Interviewer: What surface does this minibinder cover on its target, shikimate kinase from the Terrabacteria group?

Designer: A mostly helical patch, with a loop and a short piece of strand alongside. Every structure and effect on binding here comes from computation rather than measurement.

Interviewer: The target sequence is: MSVLNSTILSKAIILVTGMSGTGKSSVLAELARRGHQTIDTDYDGWSELLEDLGQVWREDRIDALINEHNLGALFISGTVSNQWKFYPRFNAIVLLSAPLEVILERVATRKTNDYGKTTEQREEIINYFKTVEPLLRSGATFEIDTRKPIEQVATELELIITHPGIETI

The starting binder, 71 residues long, is: MNLDTAEEIAAAIRELREEFSELGLEPPDDFFDAAEELLEEEGGDPDTLAMVRRALVFAIEALEYLRRRQQ

Structure prediction before any mutation:
């Protein structure tokens, strides 16, 4: 079947959001290994830390990224205070979640990132989990519990882009 | 909105709680209860105030989006 008859190119822009320790970077790496376009906004200058606002996306860069994407799926990961401004531009908002005790165990045992290993940092993680995650959940269109293999989480994300209710705005 | 002091932050929490409740959004109490508890227990600590402030900014942005979605 030729997609040319529709004249509408299929595209999807998916936000993968969630608290530290839920697996956002690992899931994006697996999606990239499968050949999907991925942008992890924790890196490469997509975000900046503002004293009064915390982590924010550089809005002009995110706007350009979205405007230039024309075909296929784009998976963007991040958790920043201004992400809500872009929610109307995304086809799905996917929350990655895990129970707090699982998040704390992952942070304590991971070897690639030292954040969360002191008592003070651990309390910071707990406090953001209690405050920010409920807000993320209220805005999410899908939620994936990451207590399963990363490959399965990535497959679930791929299934979301085929969901009949996804629409472009 | 001024969020420089613990008193200003506490007032903002109360105002936001009312706005979220008027929209019927879940879960409004979990966020607000956690923020109030942090402020009561450690509101004299500048790092705690900064963290609560950042969470409030996140909540304000979320409220603006969620309100528009209901229109």
């Amino acid at each position: 079947m030729s997609v040319l008859n529709s004249t509408i190119l299929s595209k999807a822009i998916i936000l993968v959001t969630g608290m530290s320790g839920t697996g956002k970077s690992s899931v994006l790496a697996e999606l990239a290994r499968r050949g999907h376009q991925t942008i992890d906004t924790d890196y490469d200058g997509w975000s900046e830390l503002l004293e009064d606002l915390g982590q924010v996306w550089r809005e002009d860069r995110i706007d350009a990224l979205i405007n230039e994407h024309n075909l296929g799926a784009l998976f963007i990961s991040g958790t920043v205070s201004n992400q809500w401004k872009f929610y109307p531009r995304f086809n799905a908002i996917v929350l990655l979640s895990a129970p707090l005790e699982v998040i704390l165990e992952r942070v304590a045992t991971r070897k690639t990132n030292d954040y969360g290993k002191t008592t003070e940092q651990r309390e910071e993680i707990i406090n953001y989990f209690k405050t920010v995650e409920p807000l993320l959940r209220s805005g999410a269109t899908f939620e994936i519990d990451t207590r399963k293999p990363i490959e399965q989480v990535a497959t679930e994300l791929e299934l979301i882009i085929t969901h009949p209710g996804i629409e472009t705005i | 909105m001024n969020l420089d002091t613990a008193e200003e932050i506490a007032a903002a929490i109360r105002e936001l709680r009312e706005e979220f409740s008027e929209l019927g959004l879940e879960p409004p109490d979990d966020f607000f209860d956690a923020a109030e508890e942090l402020l009561e227990e450690e509101g004299g600590d500048p790092d705690t105030l900064a963290m609560v402030r950042r969470a409030l900014v996140f909540a304000i942005e979320a409220l603006e989006y969620l309100r528009r979605r209901q229109q």

How do they meet?

Designer: The binder's second helix lies along the target helix that carries N127, T131 and L135. Its third helix touches that helix too, and reaches across to the target's L53, the T79 to S81 loop, and W84. Each step is compared with the best design so far, which we call the reference.

Interviewer: Tell me if R to Y at position 54, together with F to H at position 58, compromises binding.

Designer: It doesn't; predicted binding strengthens, and this becomes the reference. Both sit on the third helix. Y54 keeps arginine's contact with the target's G54 and adds Y128 and V132. H58 covers less of the target than phenylalanine did, but hydrogen-bonds to its W84. Either the aromatic packing or the new bond could be responsible.

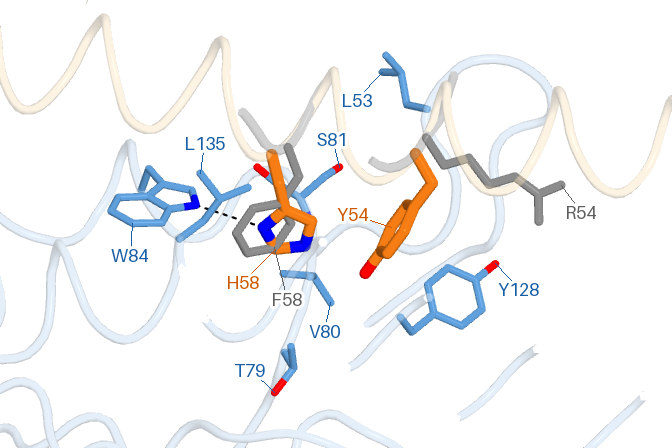
R to Y at position 54 and F to H at position 58, with old side chains gray, new ones orange, and target residues including S81, W84 and Y128 blue. In every panel, a dashed line is a polar contact in that particular model; the discussion ignores those that don't recur across predictions.

Interviewer: Does F to I at position 31 weaken or strengthen the binder's grip?

Designer: It weakens the predicted grip greatly, so F31 stays. Both side chains reach from the second helix to the target's T131 and L135, so the contacts alone don't explain it. Isoleucine's branch near the backbone may fit poorly.

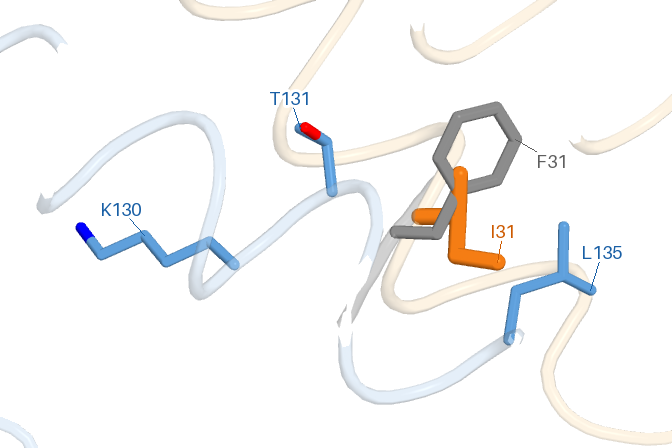
F to I at position 31, beside target residues K130, T131 and L135.

Interviewer: Might P to M at position 28 be expected to give poorer binding?

Designer: Yes, far poorer binding is expected. P28 sits in a binder loop against the target's L135, and the variant has no reliable placement. Proline's rigidity may help shape that loop.

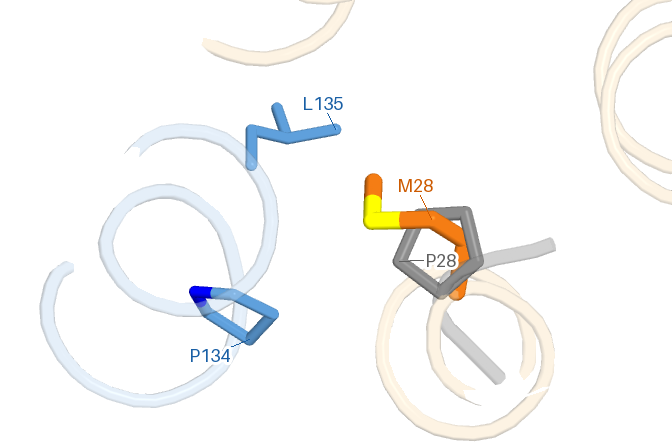
P to M at position 28, overlaid on the reference pose near target residues P134 and L135.

Interviewer: True or false: D to R at position 47 would boost affinity.

Designer: True, predicted affinity goes up, and R47 joins the reference. On the third helix, aspartate puts a negative charge near the target's negative E120. Arginine only grazes E120, so relief of repulsion is a likelier explanation than a firm salt bridge.

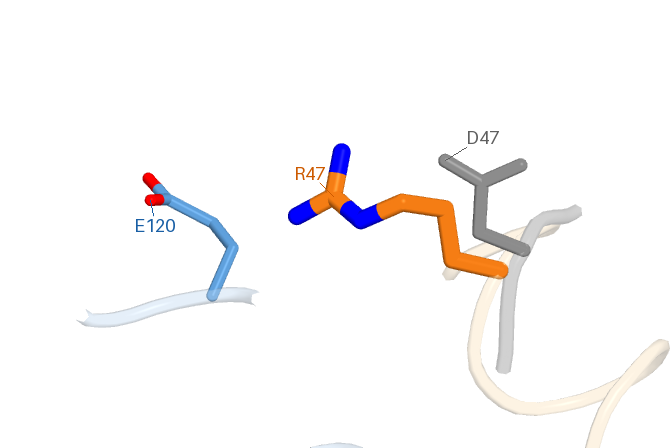
D to R at position 47, beside target residue E120.

Interviewer: Tell me if A to V at position 34 compromises binding.

Designer: Yes, modelled binding is compromised. Alanine, on the second helix, rests against the target's K130. Valine also reaches T131, but the binder's D30 loses the target's P134. The added bulk may nudge the helix out of place.

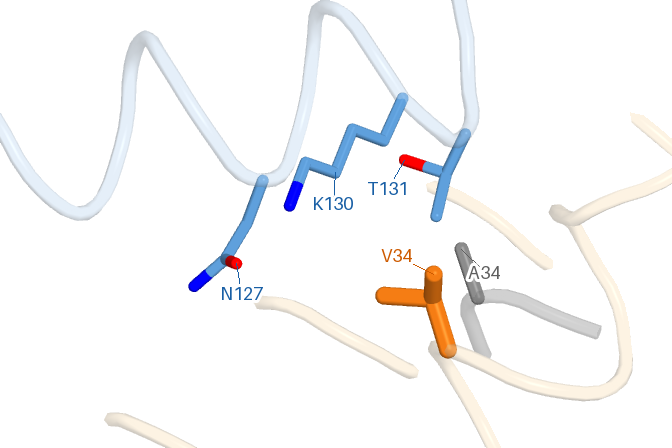
A to V at position 34, with target residues N127, K130 and T131.

Interviewer: Do A to D at position 55 and A to K at position 62 together weaken or strengthen the grip?

Designer: They weaken it sharply in the prediction, leaving no trustworthy bound arrangement. On the third helix, A55 skims the target's T131, V132 and L135, while A62 meets its W84. Placing charges against this largely nonpolar surface is probably costly, though neither substitution can be blamed alone.

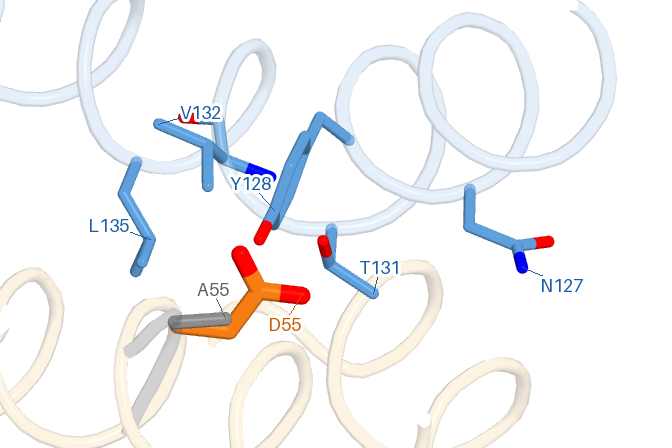
A to D at position 55, overlaid on the reference pose near target residues T131, V132 and L135.

Interviewer: Might the variant with Y to F at position 54 bind more poorly?

Designer: Yes, poorer binding is expected. Both rings lie against the target's G54 and Y128. Tyrosine's hydroxyl evidently matters to the prediction, but these contacts don't show why.

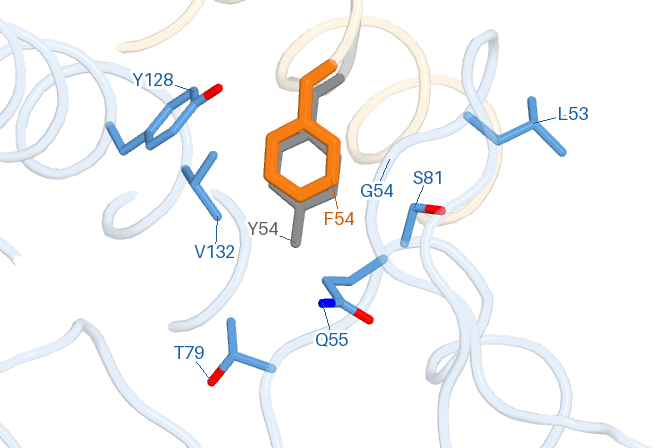
Y to F at position 54, among target residues including G54, T79, S81 and Y128.

Interviewer: True or false: A to V at position 59 would raise affinity.

Designer: False; computed affinity falls steeply. Valine keeps this third-helix position's contact with the target's L135, but the binder's P28 and F31 both lose L135, and its D30 loses the target's P134. A larger side chain here seems to act as a wedge, holding other residues off the surface.

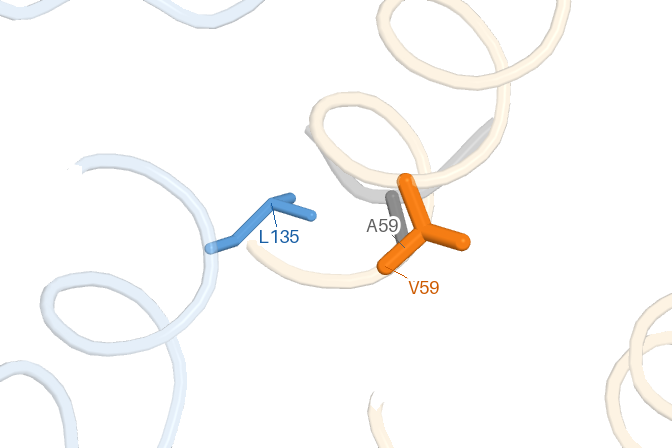
A to V at position 59, beside target residue L135.

Interviewer: Tell me if A to F at position 35, with R to Y at position 53, compromises binding.

Designer: Yes, predicted binding suffers badly. A35, on the second helix, only brushes the target's T131, as R53 on the third does the target's D52. The variant cannot be placed with confidence. A bulky ring may crowd the interface, but the two effects can't be separated.

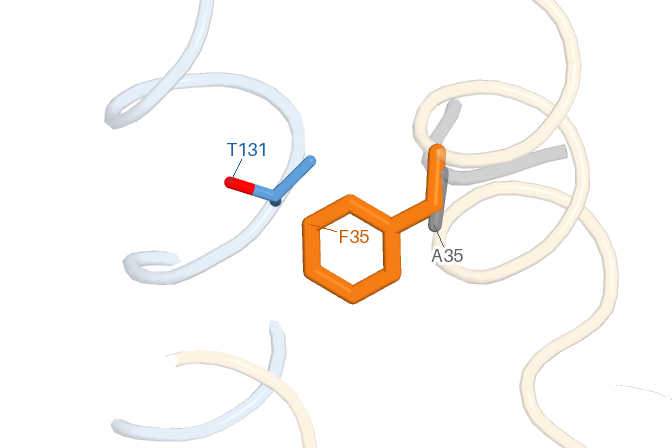
A to F at position 35, overlaid on the reference pose near target residue T131.

Interviewer: Is the grip weaker or stronger with V to L at position 57 and Y to E at position 65?

Designer: Much weaker, by prediction. On the third helix, V57 contacts the target's L53 and S81, and Y65 its W84, Y87 and P88. No dependable pose emerges for the variant. Trading a ring for a charge beside those target rings could be costly, although leucine may contribute.

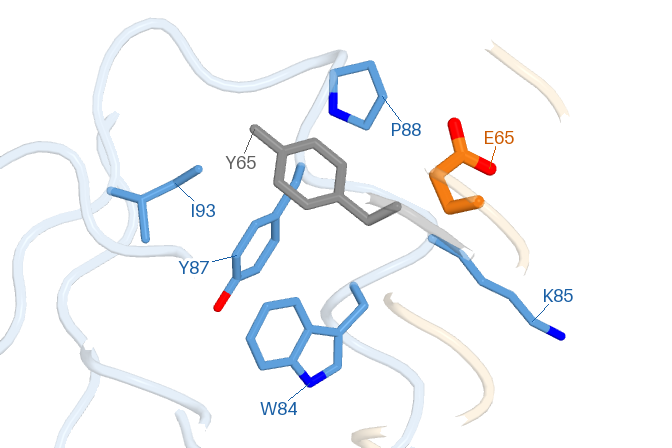
Y to E at position 65, overlaid on the reference pose near target residues W84, Y87 and P88.

Interviewer: Might Y to S at position 54 make for poorer binding?

Designer: Yes, much poorer binding is expected, with the binder's placement uncertain. Serine has a hydroxyl but is probably too short to span the target's G54 and Y128. Taken with the phenylalanine result, this suggests the position benefits from both the ring and the hydroxyl at its tip.

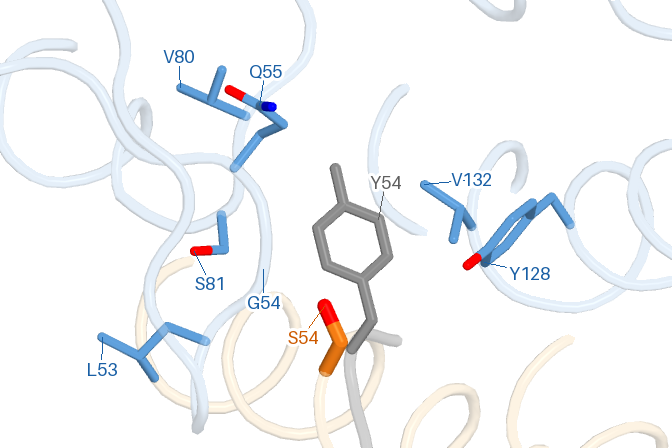
Y to S at position 54, with target residues including G54, Y128 and V132.

Interviewer: True or false: A to L at position 62 would boost affinity.

Designer: True, predicted affinity rises greatly, and L62 enters the reference. Alanine touches only the target's W84, whereas leucine bridges W84 and L135, plausibly filling a hydrophobic gap. The gain comes even though the binder's E61 loses the target's K85 and its Y65 loses W84.

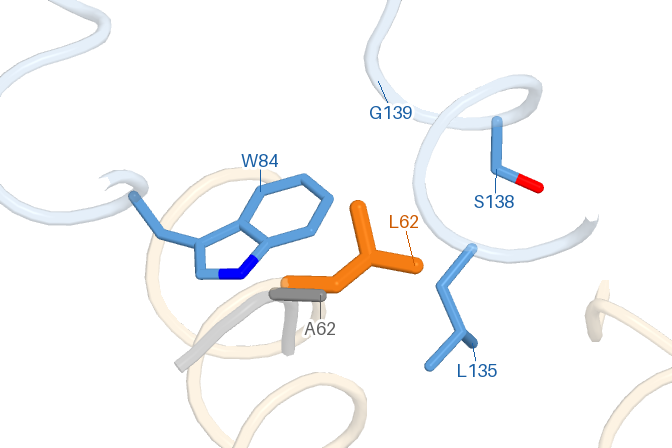
A to L at position 62, with target residues W84, L135, S138 and G139.

Interviewer: Tell me if M to V at position 51 compromises binding.

Designer: No, predicted binding is about the same, and the reference keeps M51. On the third helix, valine retains the target's N127 and Y128 but gives up E124, while the binder's A55 settles against the target's T131. Methionine's full reach seems dispensable.

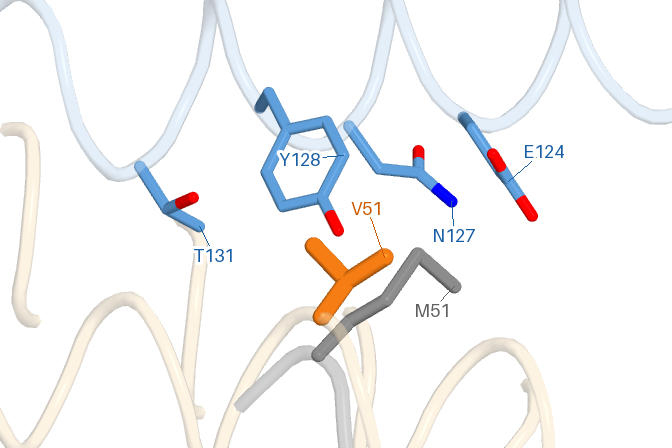
M to V at position 51, with target residues E124, N127, Y128 and T131.

Interviewer: Do P to A at position 28 and D to F at position 30 loosen or tighten the grip?

Designer: They loosen the modelled grip. Where proline sits against the target's L135, alanine just grazes L135 and S138. F30, on the second helix, meets the target's P134 as aspartate did. Losing proline may again be the cost, but this pair doesn't isolate it.

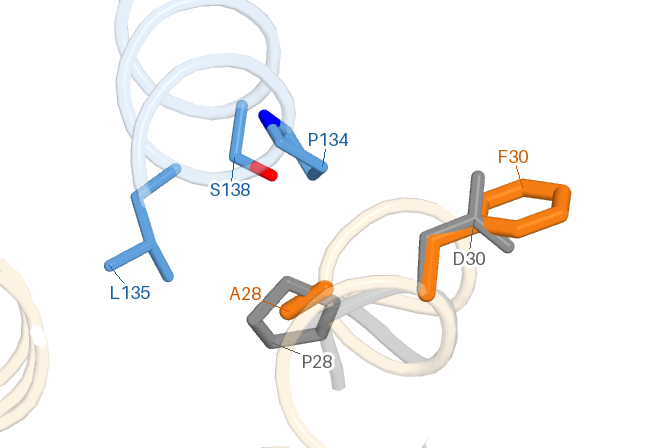
P to A at position 28 and D to F at position 30, with target residues P134, L135 and S138.

Interviewer: Might the variant with Y to K at position 65 bind more poorly?

Designer: Yes, it is expected to bind far more poorly. Tyrosine lies against the target's Y87 and P88, and with lysine no convincing pose appears. A flexible, charged chain probably cannot replace the ring's broad face.

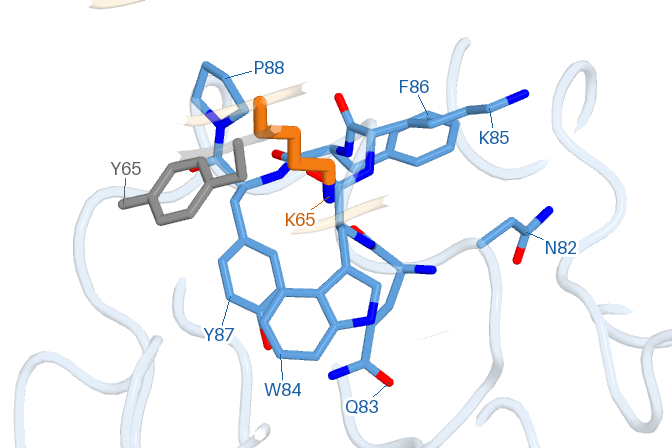
Y to K at position 65, overlaid on the reference pose near target residues W84, Y87 and P88.

Interviewer: True or false: A to Q at position 55 would increase affinity.

Designer: False; computed affinity drops a long way. Glutamine turns alanine's light touch on the target's T131 into packing and a hydrogen bond, but the binder's Y54 loses the target's V132. The space may be too tight for so long a side chain.

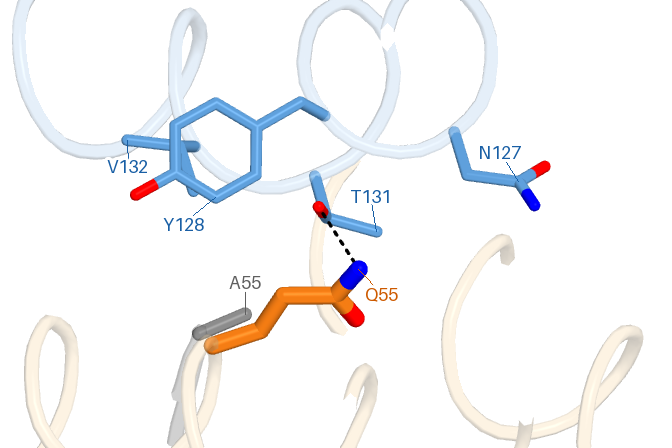
A to Q at position 55, with target residues N127, Y128, T131 and V132.

Interviewer: Tell me if F to E at position 31 compromises binding.

Designer: Yes, predicted binding is compromised. Glutamate keeps the target's T131 and L135 and adds P134, and the binder's Y54 gains a hydrogen bond to the backbone of target T79. However, the binder's D30, A34 and M51 lose the target's P134, K130 and N127, respectively, suggesting a shifted fit. Isoleucine costs more against its own reference, so hydrophobicity alone doesn't explain the preference for phenylalanine.

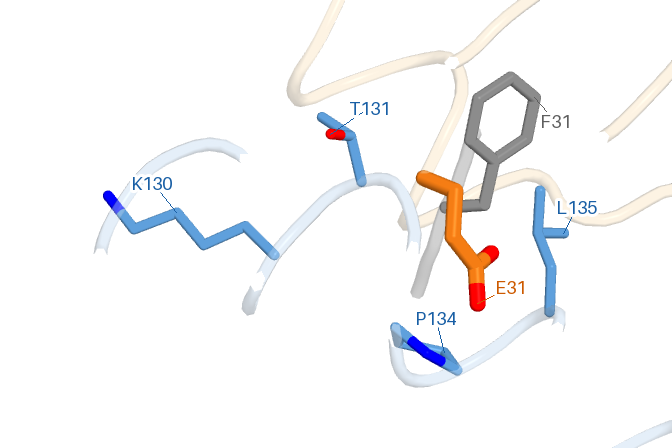
F to E at position 31, with target residues K130, T131, P134 and L135.

Interviewer: Does A to S at position 55 weaken or strengthen the grip?

Designer: Neither; the predicted grip is essentially unchanged, and A55 stays. Serine hydrogen-bonds to the target's T131, which alanine merely skims. Glutamine also bonds to T131 and fares far worse, so small size appears to matter more than the bond.

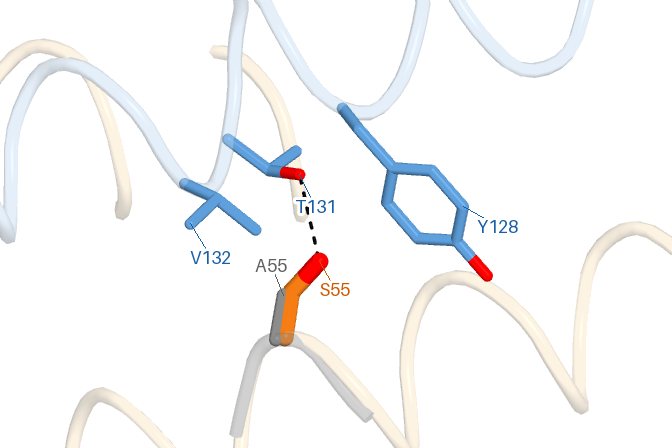
A to S at position 55, with target residues Y128, T131 and V132.

Interviewer: Which design comes out best overall?

Designer: The one carrying R to Y at position 54, F to H at position 58, D to R at position 47 and A to L at position 62. It is predicted to bind far better than the start, with a confidently modelled interface.

Its sequence is: MNLDTAEEIAAAIRELREEFSELGLEPPDDFFDAAEELLEEEGGDPRTLAMVRYALVHAIELLEYLRRRQQ

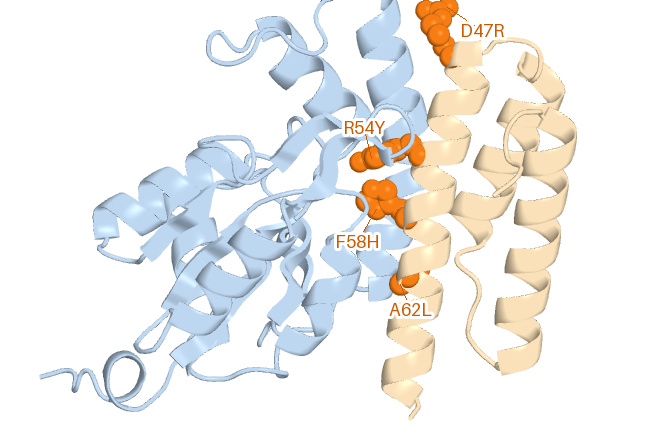
The whole final complex, with the target pale blue, the binder pale orange, and side chains that differ from the start as orange spheres.

Interviewer: So what does this target want from a binder?

Designer: The predictions favor a third helix with leucine at 62 bridging the target's W84 and L135, tyrosine at 54 against its G54 and Y128, and tyrosine at 65 on its Y87 and P88. Histidine at 58 offers a hydrogen bond to the target's W84, though its separate worth is unknown. Near the target's E120, they prefer arginine to aspartate at 47. Outside that helix, they favor keeping the binder's P28 and F31 against the target's L135.

They also favor small side chains where the helices approach closely: alanine at binder positions 34 and 59, and alanine or serine at 55. Position 51 accepts methionine or valine. The things to avoid are extra bulk at those close positions, even when it adds a contact, and loss of the rings at 28, 31, 54 and 65.